A leucine just short of the target's C-terminus is the landmark of this site, lying where an exposed β-strand runs alongside a helix. The target is the small ribosomal subunit protein uS10 from Candidatus Micrarchaeota, possibly just one domain of it, and the binder is an 89-residue minibinder. All structures and outcomes here come from computation, and none has been measured experimentally.

Target sequence: MTKVRIKLSGEDPAALDNVVSQIKNLSDTLSMRFIGPVRLPRRKMEISCRRTPCGDGTDTYEHWEKRVFKRLCDVEGDEKMIKQILRIKVPTNVFVKINLS

Starting binder: GLPKVSISLLKKGNIMIEIVFPDENYEIRILRMKDRILVEIESKDGSKSITYEIKSLDDFKEVLKKNNIDVERVIRILRKYGLEDLLEQ

This is the structural model for those sequences.
Amino acid sequence: MTKVRIKLSGEDPAALDNVVSQIKNLSDTLSMRFIGPVRLPRRKMEISCRRTPCGDGTDTYEHWEKRVFKRLCDVEGDEKMIKQILRIKVPTNVFVKINLS
Amino acid sequence: GLPKVSISLLKKGNIMIEIVFPDENYEIRILRMKDRILVEIESKDGSKSITYEIKSLDDFKEVLKKNNIDVERVIRILRKYGLEDLLEQ
Repeated sequence: MTKVRIKLSGEDPAALDNVVSQIKNLSDTLSMRFIGPVRLPRRKMEISCRRTPCGDGTDTYEHWEKRVFKRLCDVEGDEKMIKQILRIKVPTNVFVKINLS
Repeated sequence: GLPKVSISLLKKGNIMIEIVFPDENYEIRILRMKDRILVEIESKDGSKSITYEIKSLDDFKEVLKKNNIDVERVIRILRKYGLEDLLEQ
């Protein structure tokens, strides 16, 4: 049996949850142990840009942020499970990282 | 050791699957694209970085031989996880 840890990240939490549901359905079909999903701390990307070079000693800044949501799940299985996971249709806005041990 | 295989499912650019084998002295990276397969061999000390294009598992074995990497060990790992088919065009 191989421990498979799957990390998902993206800006759309609904897309992440959809992919998690696909993995869970796959594990149920193959009778594999599924652990999770775990919602990991989201990562916030912040960009501050100087908006106006003002001569009165006060600077105005624009703040932009981008939130990256994360999910973690573990599946225990064999090579059949790994092959099926690689076949999952993943939206382009979701990044999937799979660690095999 | 830490015998981890990491797989990334990528839809940016032409890369569809990236497989990374951490090894004692090297990082072996297989990049499966829509129309070709690349293998990157990078030494951990940074002295060597070479990229090959392969078309088959046999090509991959030759790349490993050229770089003095234990072929049987890497192939055994691929077989363990059912990943050999990813190395065929």

That leucine is the target's Leu100. The binder's first strand pairs with the strand carrying it, through backbone hydrogen bonds from Val5, Ile7 and Leu9 to the target's Leu100, Ile98 and Val96, respectively. From the binder's helices, Tyr81 also reaches Leu100, and Asp85 forms a salt bridge with the target's Lys83. Each variant is made from the current lead, initially this starting design, and compared with it. Substitutions are always in the binder.

The Val5→Phe variant is predicted to leave the binder much less able to bind the target. Val5, on the first strand, rests its side chain against the target's Leu100 while hydrogen-bonding to its backbone. With phenylalanine, no reliable binding arrangement emerges. The ring is probably too bulky to fit where the strands pair.

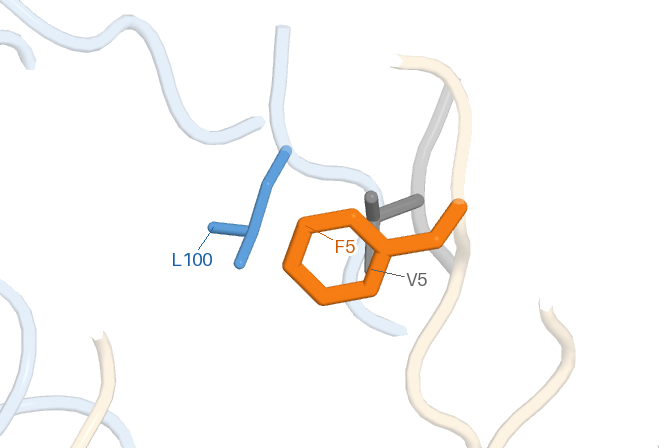
Val5→Phe beside the target's Leu100, with the old side chain in gray, the new one in orange and target residues in blue. Only one of the repeated predictions is pictured each time, with dashes for its possible hydrogen bonds; the description keeps to bonds found in a majority of the models.

Lys11→Leu yields a looser binder in the prediction. Lys11, at the far end of the same strand, lies against Thr92 in a target loop, and the leucine variant cannot be placed with confidence. A long, flexible side chain with a charged tip may suit this loop better than a shorter, branched hydrocarbon.

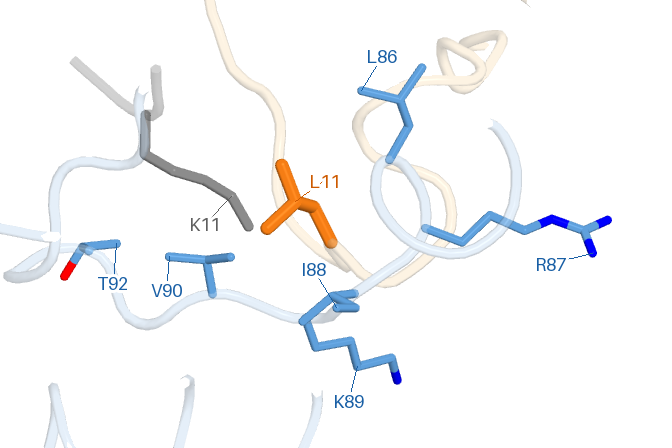
Lys11→Leu, overlaid on the earlier design's pose, near target residues including Val90 and Thr92.

The computed outcome of Leu9→Lys with Tyr81→Asn is a large loss. Leu9 touches the target's Leu86 and Val96, while Tyr81, on the second helix, covers the target's Thr2, Ile82 and Leu100. The variant has no dependable pose. Both substitutions put polar groups against largely hydrophobic surface, so either could be responsible.

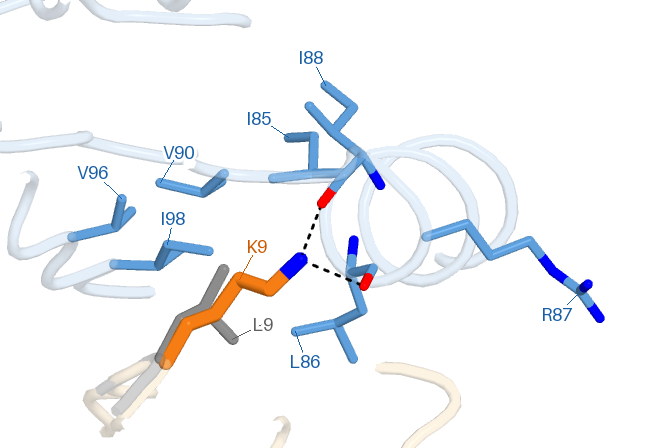
Leu9→Lys among target residues including Leu86, Val96 and Ile98.

Between the current lead and the Ser8→Phe variant, neither is predicted to be the better binder. Ser8, midway along the first strand, touches the target's Phe95. One might expect the two rings to stack, but the binder adopts a different pose in which Phe8 has no lasting contact with the target. The starting design stays in the lead.

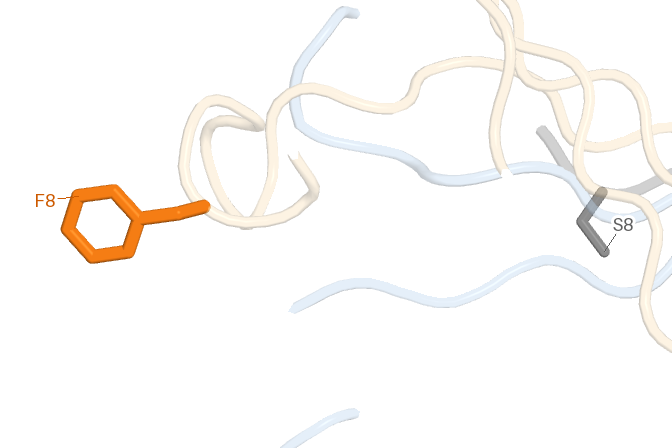
Ser8→Phe, with the old binder overlaid on the new pose and no target residue near enough to draw.

With Arg79→Asn, modelled engagement of the target is reduced. Arg79, on the second helix, has no persistent target contact, yet replacing it leaves the pose uncertain. The contacts do not explain this, though asparagine's poor helix-forming tendency could matter.

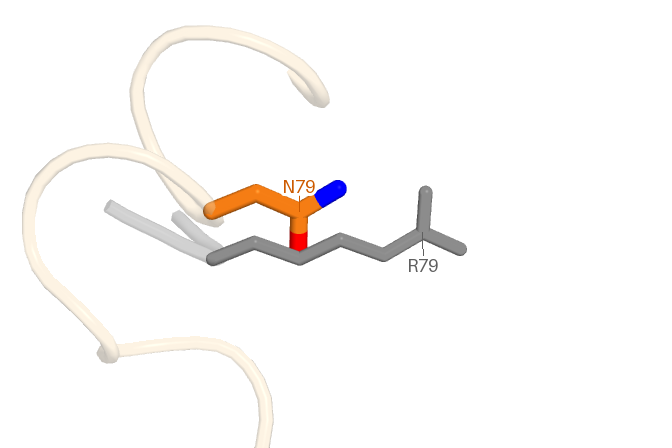
Arg79→Asn, with no target residue near enough to draw.

The Ser8→Trp variant is expected to be about as able to bind as the current lead, and it is not kept. Again the pose changes, and the new ring finds no consistent partner in place of serine's contact with the target's Phe95. A similar outcome can therefore conceal a different way of binding.

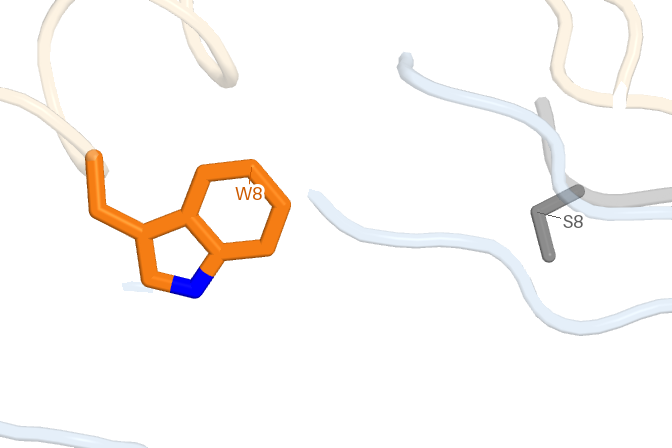
Ser8→Trp, with the old binder overlaid on the new pose and no target residue within drawing range.

Leu9→Ile and Leu86→Arg, applied together, yield a looser predicted binder. Leu9 normally fits against the target's Leu86 and Val96, and the binder's own Leu86, on its third helix, just grazes the target's Leu86. The variant's placement is unreliable. Altered branching at position 9 or a new charge beside hydrophobic surface could be the cause, and the pair does not distinguish them.

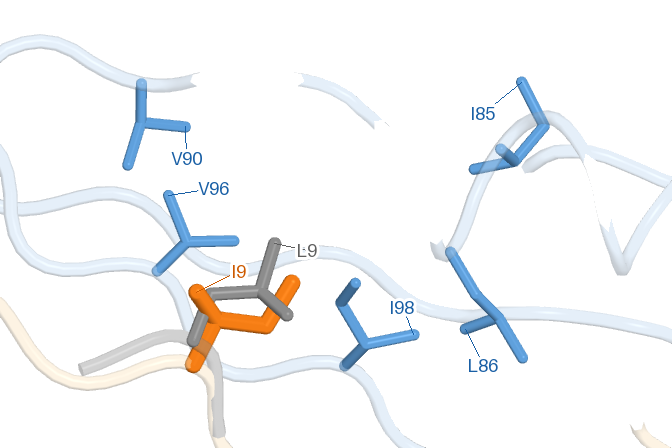
Leu9→Ile near target residues including Leu86, Val96 and Ile98.

The computed outcome of Ser6→Glu with Glu42→Val is an improvement, and this variant becomes the current lead. Ser6, on the first strand, hydrogen-bonds to the target's Lys97 and Asn99. Glu6 instead lies along Lys97, where its negative charge plausibly complements the lysine, although no salt bridge is seen. Position 42, on the fourth strand, has no regular target contact before or after, but valine favors strands and might steady the fold. Neither substitution can be credited alone.

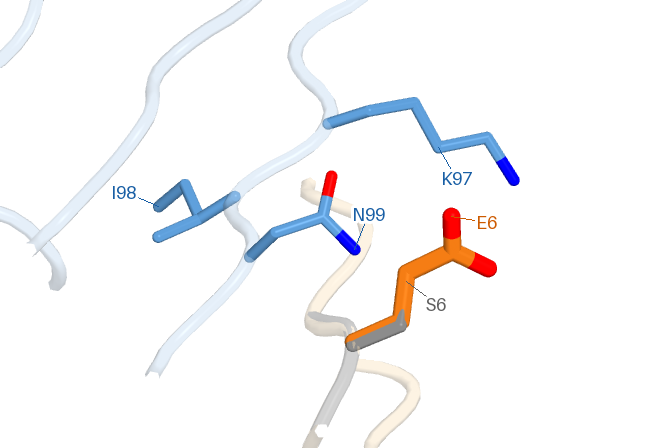
Ser6→Glu beside the target's Lys97, Ile98 and Asn99.

Of the current lead and the variant with Val5→Ile and Glu6→Thr, the current lead is predicted to bind better. Ile5 preserves valine's backbone hydrogen bond and side-chain contact with the target's Leu100. Thr6 still touches the target's Lys97 and adds a hydrogen bond to Asn99. These contacts do not account for the loss, which might reflect the missing negative charge or slight crowding at position 5.

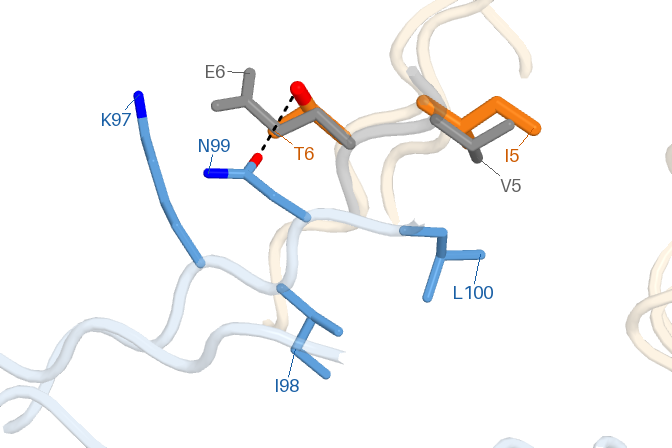
Val5→Ile and Glu6→Thr along the target's strand from Lys97 to Leu100.

With Tyr81→Glu and Asp85→Glu, modelled engagement is sharply reduced. No trustworthy pose remains, so neither tyrosine's cover of the target's Thr2, Ile82 and Leu100 nor aspartate's salt bridge to its Lys83 has a clear replacement. A carboxylate on that hydrophobic patch is the likelier problem, although lengthening the acid at position 85 could also contribute.

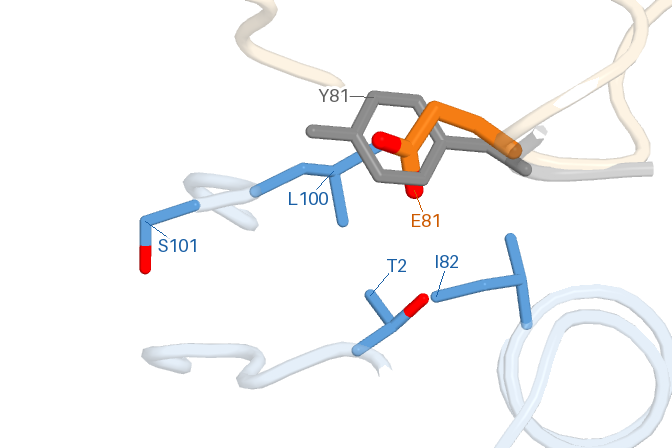
Tyr81→Glu near the target's Thr2, Ile82, Leu100 and Ser101.

The variant with Glu6→Gly and Arg79→Ala is predicted to be far less able to bind. In the current lead, Glu6 lies along the target's Lys97, and Arg79 brushes the target's Glu79. The variant has no well-defined position on the target. Glycine removes a side chain and may loosen the pairing strand, while alanine removes a positive charge near an acid, and their shares of the loss are unknown.

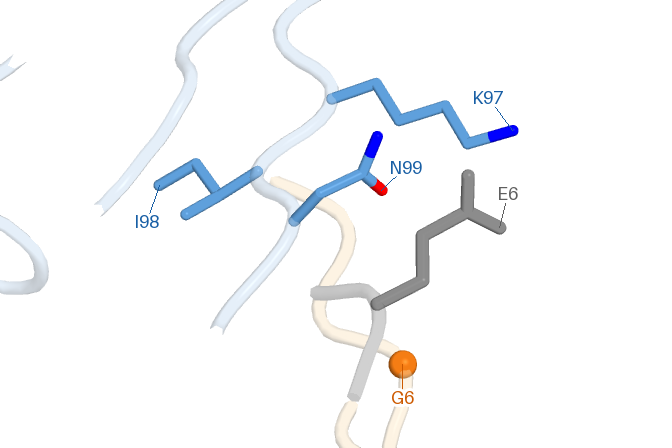
Glu6→Gly beside the target's Lys97, Ile98 and Asn99.

Tyr81→Leu and Leu83→Ile together yield a looser binder in the model. Leu81 still reaches the target's Leu100 but gives up Thr2 and Ile82. The binder's Leu83, on the third helix, lightly touches the target's Ile82, Leu86 and Leu100, and isoleucine no longer reaches Leu100. The binder's Ile7 also loses its contact with the target's Leu86. The side chains remain hydrophobic, but they appear to fill the space less completely.

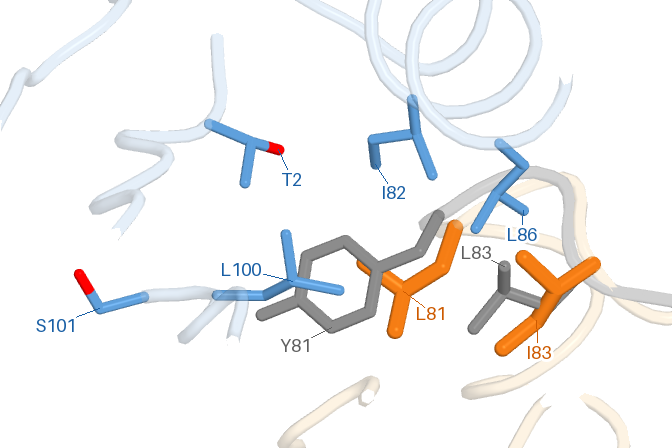
Tyr81→Leu and Leu83→Ile near target residues including Thr2, Ile82, Leu86 and Leu100.

The computed outcome of Leu83→Phe is a large loss. Leucine's contacts with the target's Ile82, Leu86 and Leu100 are only glancing, yet phenylalanine leaves the complex without a credible pose. Light contact need not mean spare room, and leucine's particular shape may help seat the binder's helices against the target.

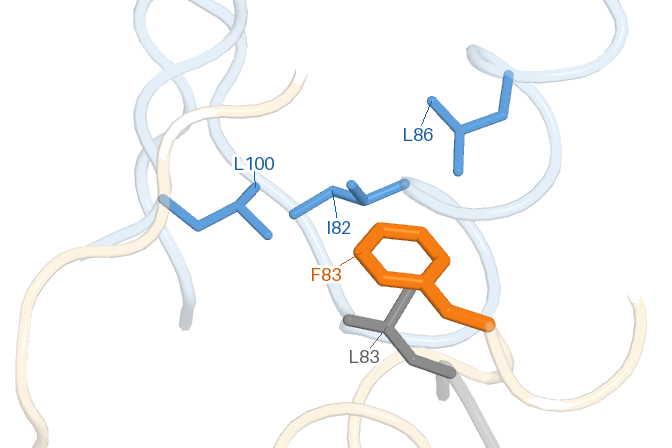
Leu83→Phe facing the target's Ile82, Leu86 and Leu100.

Of the current lead and the variant with Lys11→Leu and Leu83→Lys, the current lead is predicted to bind far better. Lys11 now lies against both Val90 and Thr92 in the target's loop, while Leu83 borders the hydrophobic patch. The variant cannot be positioned reliably. Lys11→Leu was already unfavorable in the starting design, and a charge at position 83 probably adds to the cost.

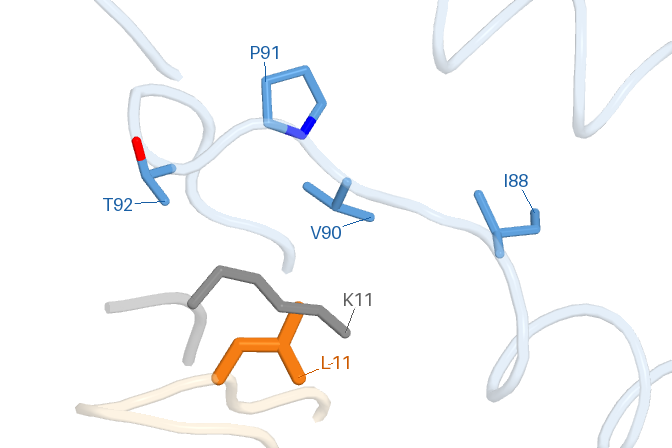
Lys11→Leu, overlaid on the earlier design's pose, beside the target's Ile88, Val90, Pro91 and Thr92.

With Ser8→Ile, modelled engagement is greatly improved, and the variant becomes the current lead. Before the substitution, Ser8 hydrogen-bonds to the target's Lys97, whereas Ile8 nestles against both Phe95 and Lys97. Isoleucine favors strands and offers a compact hydrophobic surface to the ring and to lysine's hydrocarbon stem. Shape probably matters as well as hydrophobicity, since the larger aromatics gave no gain, although they were tried in the starting design.

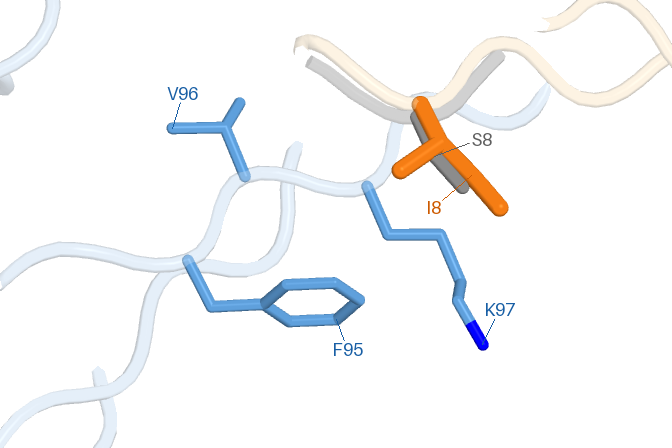
Ser8→Ile beside the target's Phe95, Val96 and Lys97.

The Tyr81→Ile variant is predicted to leave the binder much less able to bind. Tyrosine spans the target's Thr2, Ile82 and Leu100, and with isoleucine the pose becomes doubtful. This substitution isolates position 81 and shows that hydrophobicity alone is not enough in the model. The ring's reach and breadth seem important, consistent with the contacts that leucine failed to keep.

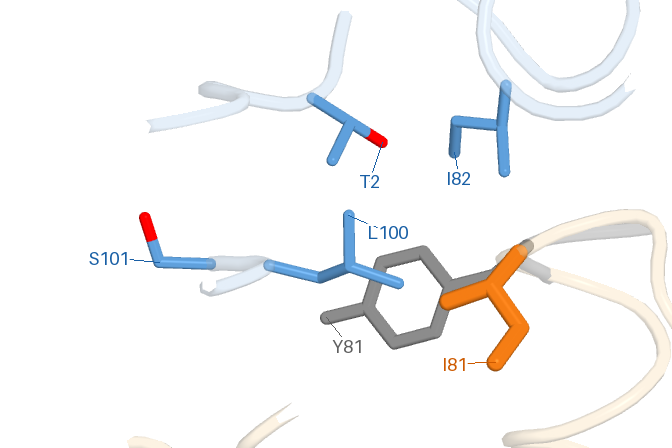
Tyr81→Ile, overlaid on the earlier design's pose, near the target's Thr2, Ile82, Leu100 and Ser101.

Met16→Arg yields a tighter predicted binder and is carried forward. Position 16 lies on the second strand, and neither methionine nor arginine makes sustained contact with the target. The contacts leave the gain unexplained, and an indirect effect on the binder's fold or surface charge is only a possibility.

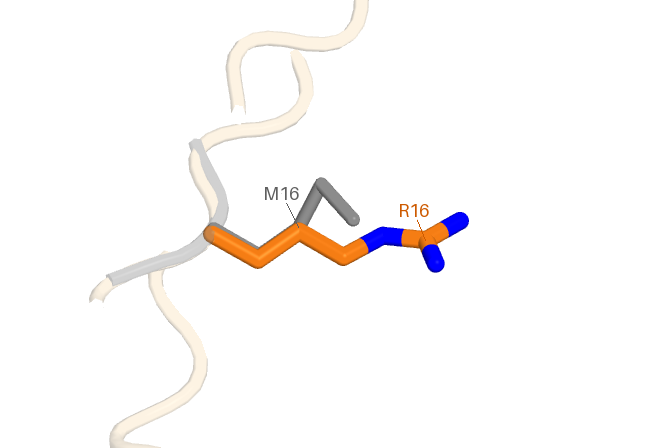
Met16→Arg, with no target residue close enough to show.

The best design overall carries Ser6→Glu, Ser8→Ile, Met16→Arg and Glu42→Val, and it is predicted to bind far better than the starting design.

Final binder: GLPKVEIILLKKGNIRIEIVFPDENYEIRILRMKDRILVEIVSKDGSKSITYEIKSLDDFKEVLKKNNIDVERVIRILRKYGLEDLLEQ

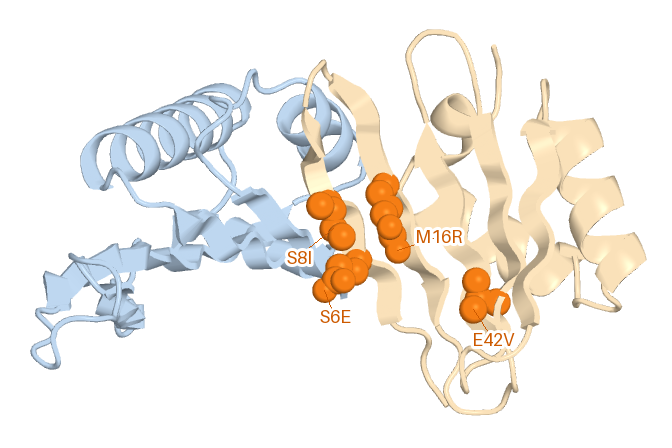
The whole final complex, with the target in pale blue, the binder in pale orange and the side chains that differ from the start as orange spheres.

In this confidently modelled complex, what the predictions favor is a strand paired with the target's edge, with the binder's Val5, Ile7 and Leu9 hydrogen-bonded to the backbone of Leu100, Ile98 and Val96. Their side chains are aliphatic and modest in size: Val5 meets the target's Leu100, Ile7 its Leu86 and Leu100, and Leu9 its Val96 and Ile98. On the strand's other face, the predictions favor a compact, branched hydrophobe at position 8 against the target's Phe95. Glu6 lies along the target's Lys97 and here also hydrogen-bonds to Asn99, though its benefit was never separated from that of Val42.

Around the strand, the predictions favor lysine at position 11 beside the target's Thr92, tyrosine at 81 across its Thr2, Ile82 and Leu100, and leucine at 83. Asp85 keeps its salt bridge to the target's Lys83 but was never varied alone. Arginine is preferred at positions 16 and 79 for reasons the contacts leave unclear. The predictions argue against aromatic bulk at positions 5 and 83 and against smaller side chains at 81, and large rings at 8 shift the pose without benefit. More tentatively, because the evidence comes from paired substitutions, they discourage glycine in the pairing strand and charged or small polar groups facing the target's hydrophobic patch.